The target is an HPt domain-containing protein from Aquificaceae.

Target sequence: MFSKEFEMGVGLIKRFRDTLEEIARAGSPEEAKPLIEQIKHPVFGAMAQIKVGQGPLKEEILEALAVVVSQFRELTDFAALKEAIPQVINLVEQSEKLAKEGAEQKG

Starting nanobody binder, numbered sequentially: DVQLQASGGGSVQAGGSLRLSCVASQNISSFLVMGWYRQVPGSQRERVALIIGSLIFYAGSVEGRFTISRDNAKNSIYLQMNNLKPEDSAVYYCRALKSGEYWGQGTQVTVSS

Every structure and outcome here is computed rather than measured, with each effect drawn from a comparison of predicted interfaces.

## Trial 1: Position 57

Problem: Predicted gain, loss or no change from F57L?

Solution: A large loss. The binder's Phe57, in CDR2, rests against target Glu63 and Val67. With leucine, no reliable binding arrangement emerges, perhaps because the smaller side chain cannot span that patch. The starting design remains the incumbent.

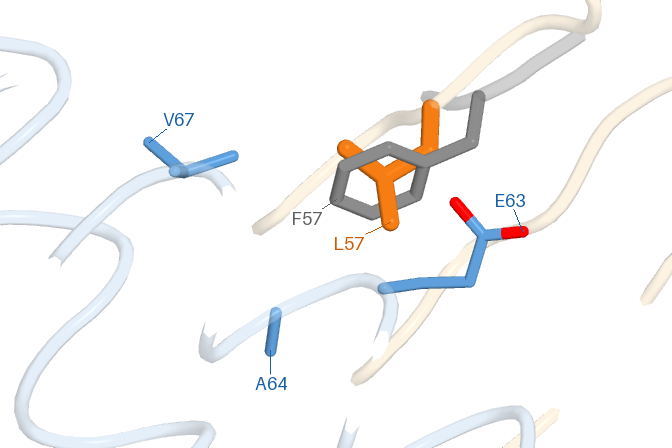
F57L beside target Glu63, Ala64 and Val67, with the old side chain gray, the new one orange and target residues blue. The close-ups each come from a single predicted structure, whose polar contacts are dashed; the text counts only contacts that most of the models share.

## Trial 2: Position 101

Problem: Is E101I predicted to make this binder stickier?

Solution: Yes, stickier. The binder's Glu101, in CDR3, has no steady partner, whereas isoleucine meets target Leu98, suggesting that this spot suits a hydrophobic side chain. Binder Leu97 and Ser99 also pick up target Gln94, while binder Leu55 loses target Gln87. E101I joins the incumbent.

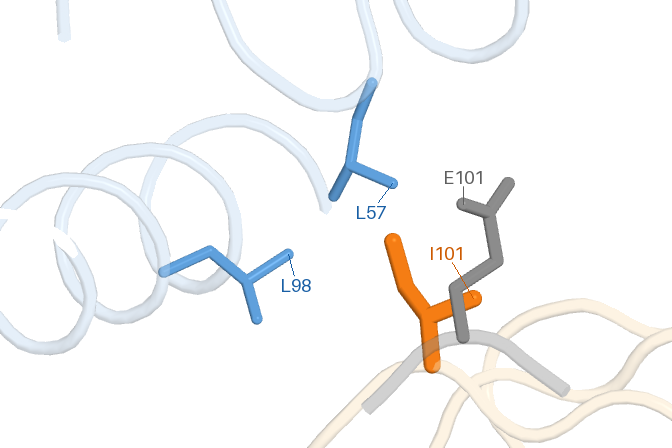
E101I beside target Leu57 and Leu98.

## Trial 3: Position 50

Problem: Estimate whether L50P improves, impairs or maintains binding.

Solution: It is expected to impair binding and is dropped. In CDR2, Leu50 grazes target Glu60, while proline grazes target Glu63. Such faint contacts explain little, though proline may strain the backbone.

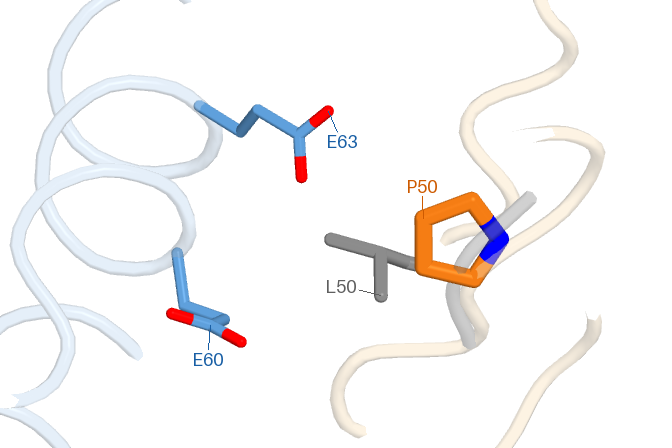
L50P beside target Glu60 and Glu63.

## Trial 4: Positions 50, 52 and 101

Problem: Computed gain, loss or no change from L50E, I52V and I101L?

Solution: A large loss, and the incumbent stays. The binder cannot be placed reliably. Glutamate may be repelled by target Glu60, and valine shortens Ile52, a CDR2 residue touching target Glu60, Gln87 and Leu91. Leucine also reshapes the partner of target Leu98, so the blame cannot be assigned.

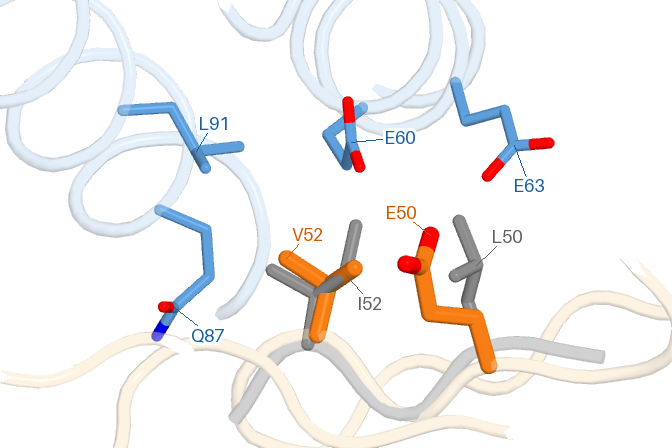
I52V and L50E beside target Glu60, Glu63, Gln87 and Leu91.

## Trial 5: Positions 33, 97 and 98

Problem: Do V33A, L97T and K98T make the modelled binder stickier?

Solution: Yes, and all three enter the incumbent. In CDR3, Thr97 keeps leucine's contact with target Leu57 and adds a hydrogen bond to target Glu60, which CDR1's shortened Ala33 now only brushes. Binder Thr98 loses lysine's backbone hydrogen bond to target Gln94. The new bond may help, but no replacement is tested alone.

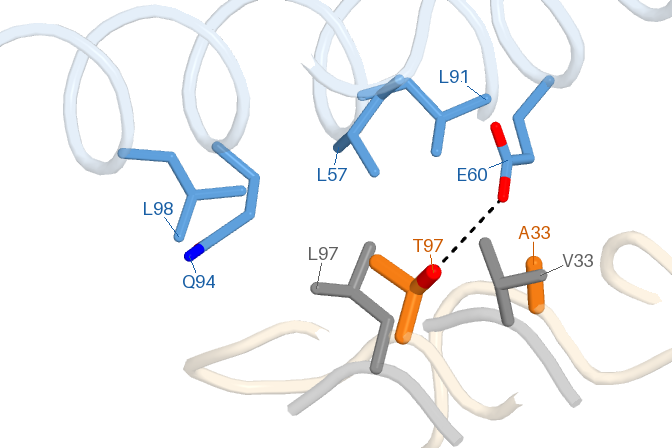
L97T and V33A beside target Leu57, Glu60 and Gln94.

## Trial 6: Positions 30, 32 and 55

Problem: Estimate how S30T, L32Q and L55F affect binding.

Solution: They are predicted to impair it, and none is kept. In CDR1, position 30 stays unengaged, while position 32 trades target Gln94 for Leu91. In CDR2, Phe55 adds target Val67 and Ala80 to leucine's partners, Glu83 and Ala84. Broader contact there does not rescue the combination.

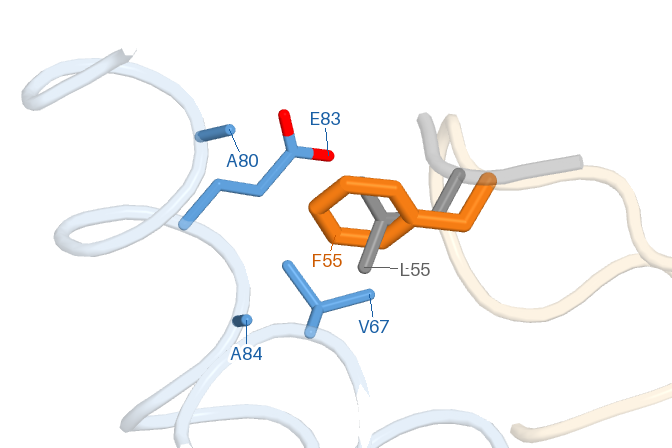
L55F beside target Val67, Ala80, Glu83 and Ala84.

## Trial 7: Positions 53, 97 and 101

Problem: Gain, loss or no change from G53L, T97Q and I101G?

Solution: A large predicted loss, so the incumbent holds. No convincing complex emerges. Leucine may crowd target Glu83 and Gln87, glutamine may disrupt threonine's bond to target Glu60, and glycine removes the side chain touching target Leu57 and Leu98. Any of these could contribute.

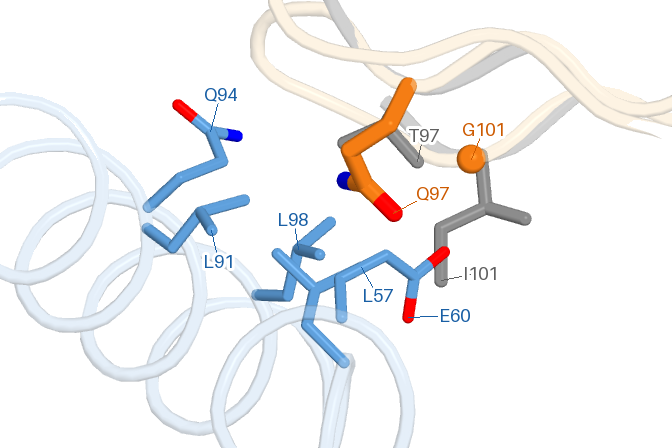
T97Q and I101G laid onto the earlier design's pose, beside target Leu57, Glu60 and Leu98.

## Trial 8: Positions 52, 53 and 57

Problem: Do I52V, G53S and F57R make this binder stickier?

Solution: No, it is predicted to be far less sticky, and all are dropped. Its placement is too uncertain to show new contacts. Altering both Ile52 and Phe57 in CDR2 plausibly erodes nonpolar packing against target Leu91 and Val67.

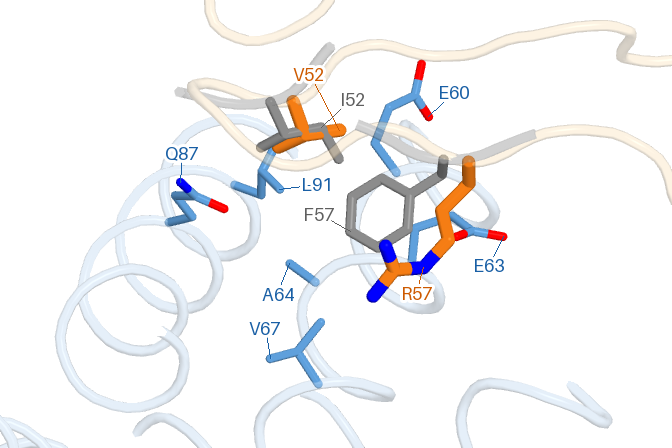
I52V and F57R beside target Glu60, Glu63, Val67 and Leu91.

## Trial 9: Position 100

Problem: Estimate whether G100E improves, impairs or maintains binding.

Solution: It sharply impairs predicted binding and is discarded. Gly100, in CDR3, skims target Gln94 and Leu98. Glutamate here lies close to the target's own Glu101, so charge repulsion probably adds to any cost of losing glycine.

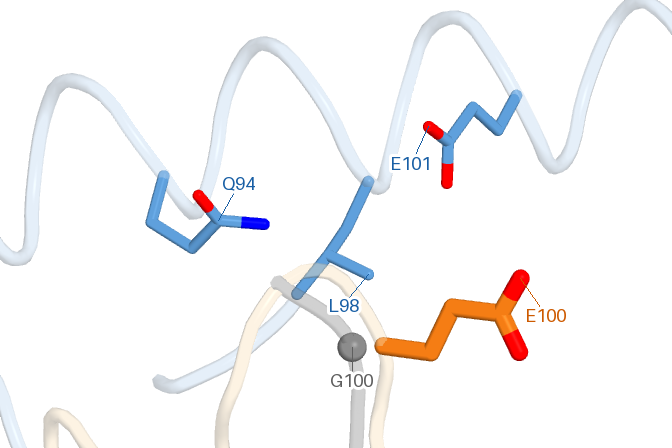
G100E beside target Gln94, Leu98 and Glu101.

## Trial 10: Position 32

Problem: Gain, loss or no change from L32Q alone?

Solution: A predicted loss, so the binder keeps Leu32. Leucine lies against target Gln94, whereas glutamine touches target Leu91 and hydrogen-bonds to target Gln87. That bond may not repay the cost of stripping water from the amide. This replacement could also account for trial 6.

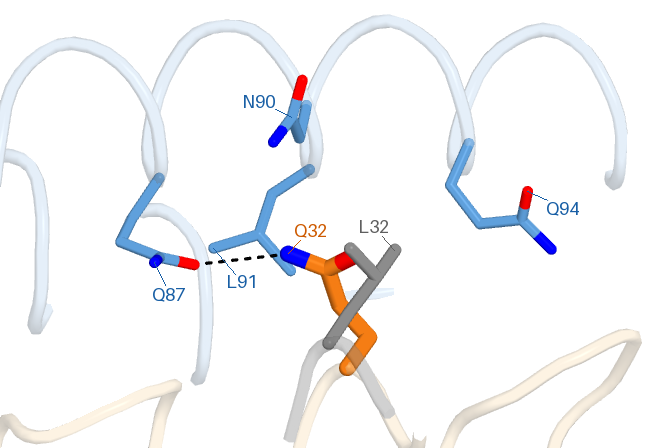
L32Q beside target Gln87, Asn90, Leu91 and Gln94.

## Trial 11: Position 100 again

Problem: Is G100S expected to make this binder stickier?

Solution: No, less sticky, and the incumbent stands. Serine brushes target Gln94 and Leu98 just as glycine does, so the contacts offer no explanation. Since even a small neutral replacement fares worse, the loop may need glycine's backbone freedom.

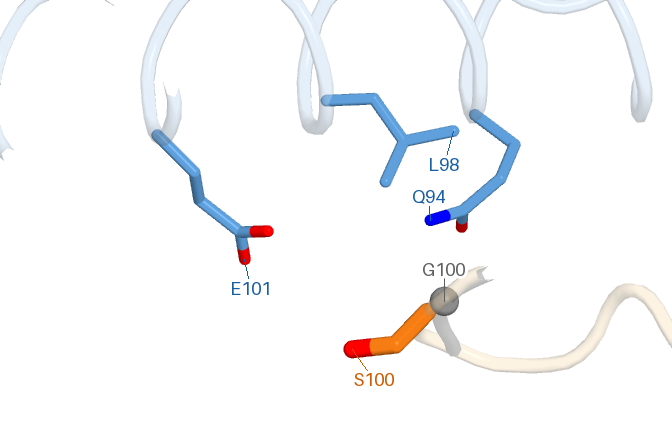
G100S beside target Gln94, Leu98 and Glu101.

## Trial 12: Position 99

Problem: Estimate whether S99N improves, impairs or maintains binding.

Solution: It roughly maintains predicted binding, and the incumbent keeps Ser99. Both versions of this CDR3 residue hydrogen-bond to target Gln94 through the backbone, which may be why this exchange matters little.

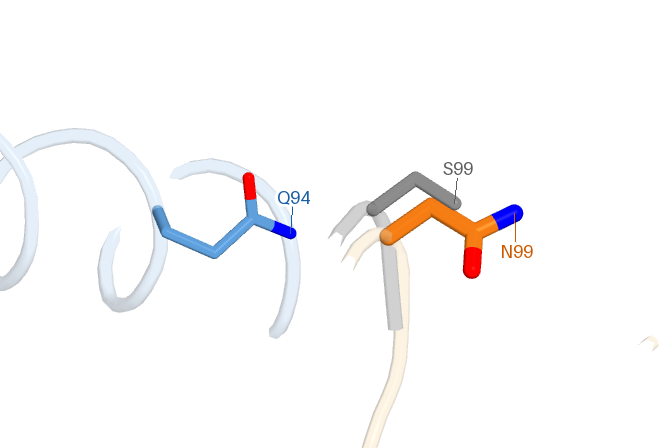
S99N beside target Gln94.

## Trial 13: Positions 57, 100 and 101

Problem: Gain, loss or no change from F57R, G100P and I101F?

Solution: A computed loss, and none is retained. Binder Arg57 preserves phenylalanine's contacts and adds a salt bridge to target Glu63. In CDR3, however, Pro100 and Phe101 have no steady partners, Thr97 leaves target Leu57, and Ser99 loses its bond to target Gln94. That loosening may outweigh the salt bridge.

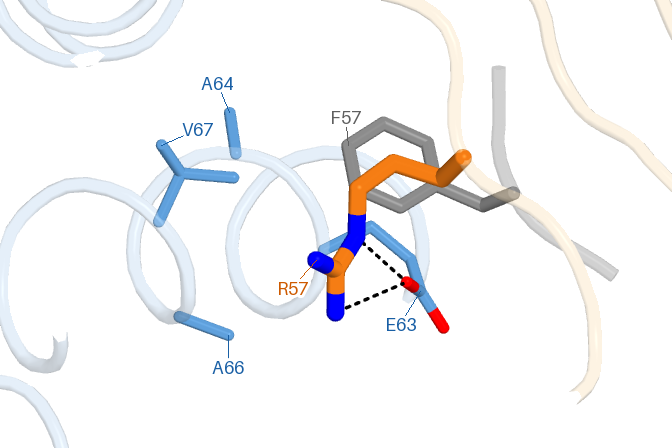
F57R beside target Glu63, Ala64, Ala66 and Val67.

## Trial 14: Positions 55, 56 and 99

Problem: Do L55F, I56L and S99G make the modelled binder stickier?

Solution: Yes, and this becomes the incumbent. Binder Phe55 again reaches beyond target Glu83 and Ala84 to Val67 and Ala80, while position 56 stays unengaged. Binder Gly99 only skims target Gln94 and Leu98, lacking serine's backbone bond, and binder Thr97 loses its bond to target Glu60. Wider nonpolar packing may compensate, though the ring's contribution is not isolated.

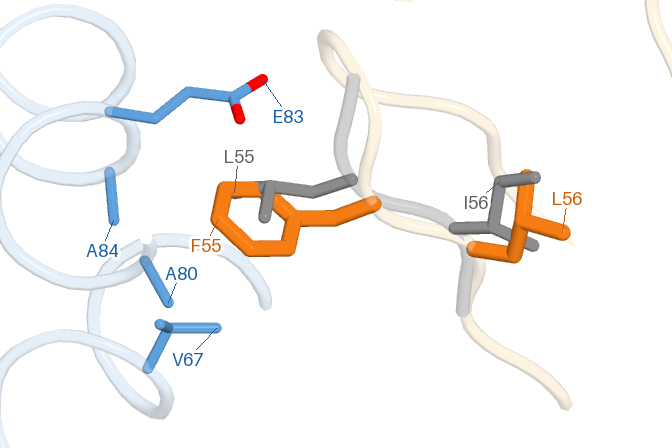
L55F and I56L beside target Val67, Ala80, Glu83 and Ala84.

## Trial 15: Position 101 again

Problem: Estimate whether I101E improves, impairs or maintains binding.

Solution: It greatly impairs predicted binding, so the binder keeps Ile101. Both side chains touch target Leu57 and Leu98, which points to chemistry: pressing a charge against two leucines is probably costly. This mirrors trial 2.

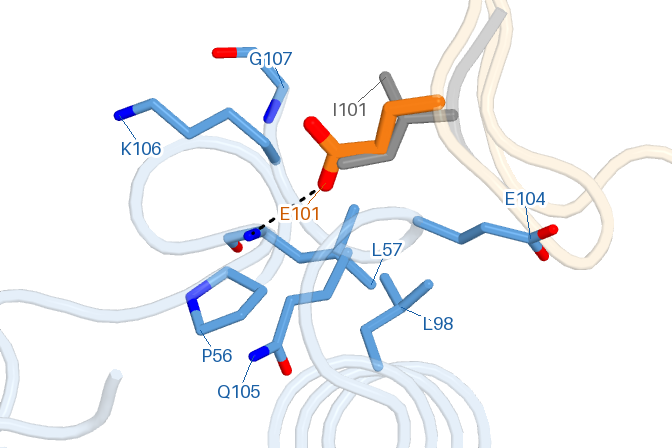
I101E beside target Pro56, Leu57 and Leu98.

## Trial 16: Positions 50, 55 and 57

Problem: Gain, loss or no change from L50R, F55V and F57G?

Solution: A large predicted loss, leaving the incumbent unchanged. No dependable arrangement appears. The binder gives up both rings that meet target Val67, along with the leucine against target Glu60. Lost packing is a plausible cause, but the three effects cannot be separated.

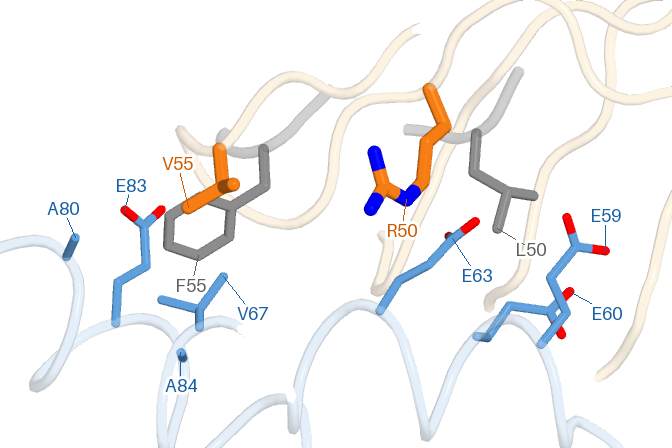
F55V and L50R beside target Glu60, Val67, Ala80, Glu83 and Ala84.

## Trial 17: Positions 32, 52 and 99

Problem: Do L32F, I52V and G99T make this binder stickier?

Solution: No, it is predicted to be far less sticky, and the incumbent stays. The binder sits differently: position 32 moves from target Asn90, Leu91 and Gln94 to Pro56, Leu57 and Leu98. Binder Val52 keeps target Leu91 but trades Glu60 and Gln87 for Gln94, and binder Thr99 finds no steady partner. Together, the replacements may spoil the earlier fit.

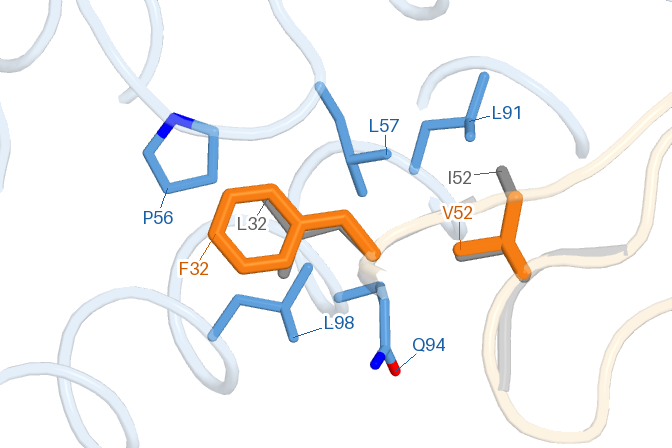
I52V and L32F, with the old binder laid onto the new pose, beside target Pro56, Leu57, Leu91, Gln94 and Leu98.

## What this target wants

The best design comes from trial 14. It carries V33A, L55F, I56L, L97T, K98T, S99G and E101I, and is predicted to bind far better than the start, with a confidently modelled interface.

Final sequence: DVQLQASGGGSVQAGGSLRLSCVASQNISSFLAMGWYRQVPGSQRERVALIIGSFLFYAGSVEGRFTISRDNAKNSIYLQMNNLKPEDSAVYYCRATTGGIYWGQGTQVTVSS

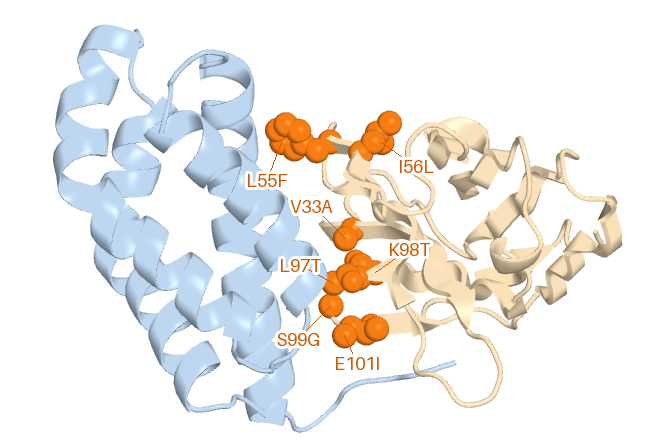
The final complex, with the target pale blue, the binder pale orange and side chains that differ from the start as orange spheres.

The predictions favor nonpolar packing across this mostly helical site. The clearest cases are binder Ile101 against target Leu57 and Leu98, binder Phe57 against target Glu63 and Val67, and binder Leu32 against target Asn90, Leu91 and Gln94. The binder's branched Ile52, aromatic Phe55 and small Thr97 also carry the interface, though their evidence comes from combined replacements.

Polar binder residues meet the target's glutamates. Arg47 and Arg95 form salt bridges with target Glu63 and Glu60, respectively, while Tyr37 and Ser54 hydrogen-bond to target Glu59 and Glu83. These four binder positions remain untested.

The predictions also favor keeping the binder's Leu50 and flexible Gly100. They disfavor glutamate at 100 or 101, proline at 50, glutamine at 32 and a smaller side chain at 57. An added hydrogen bond or salt bridge does not by itself ensure better predicted binding.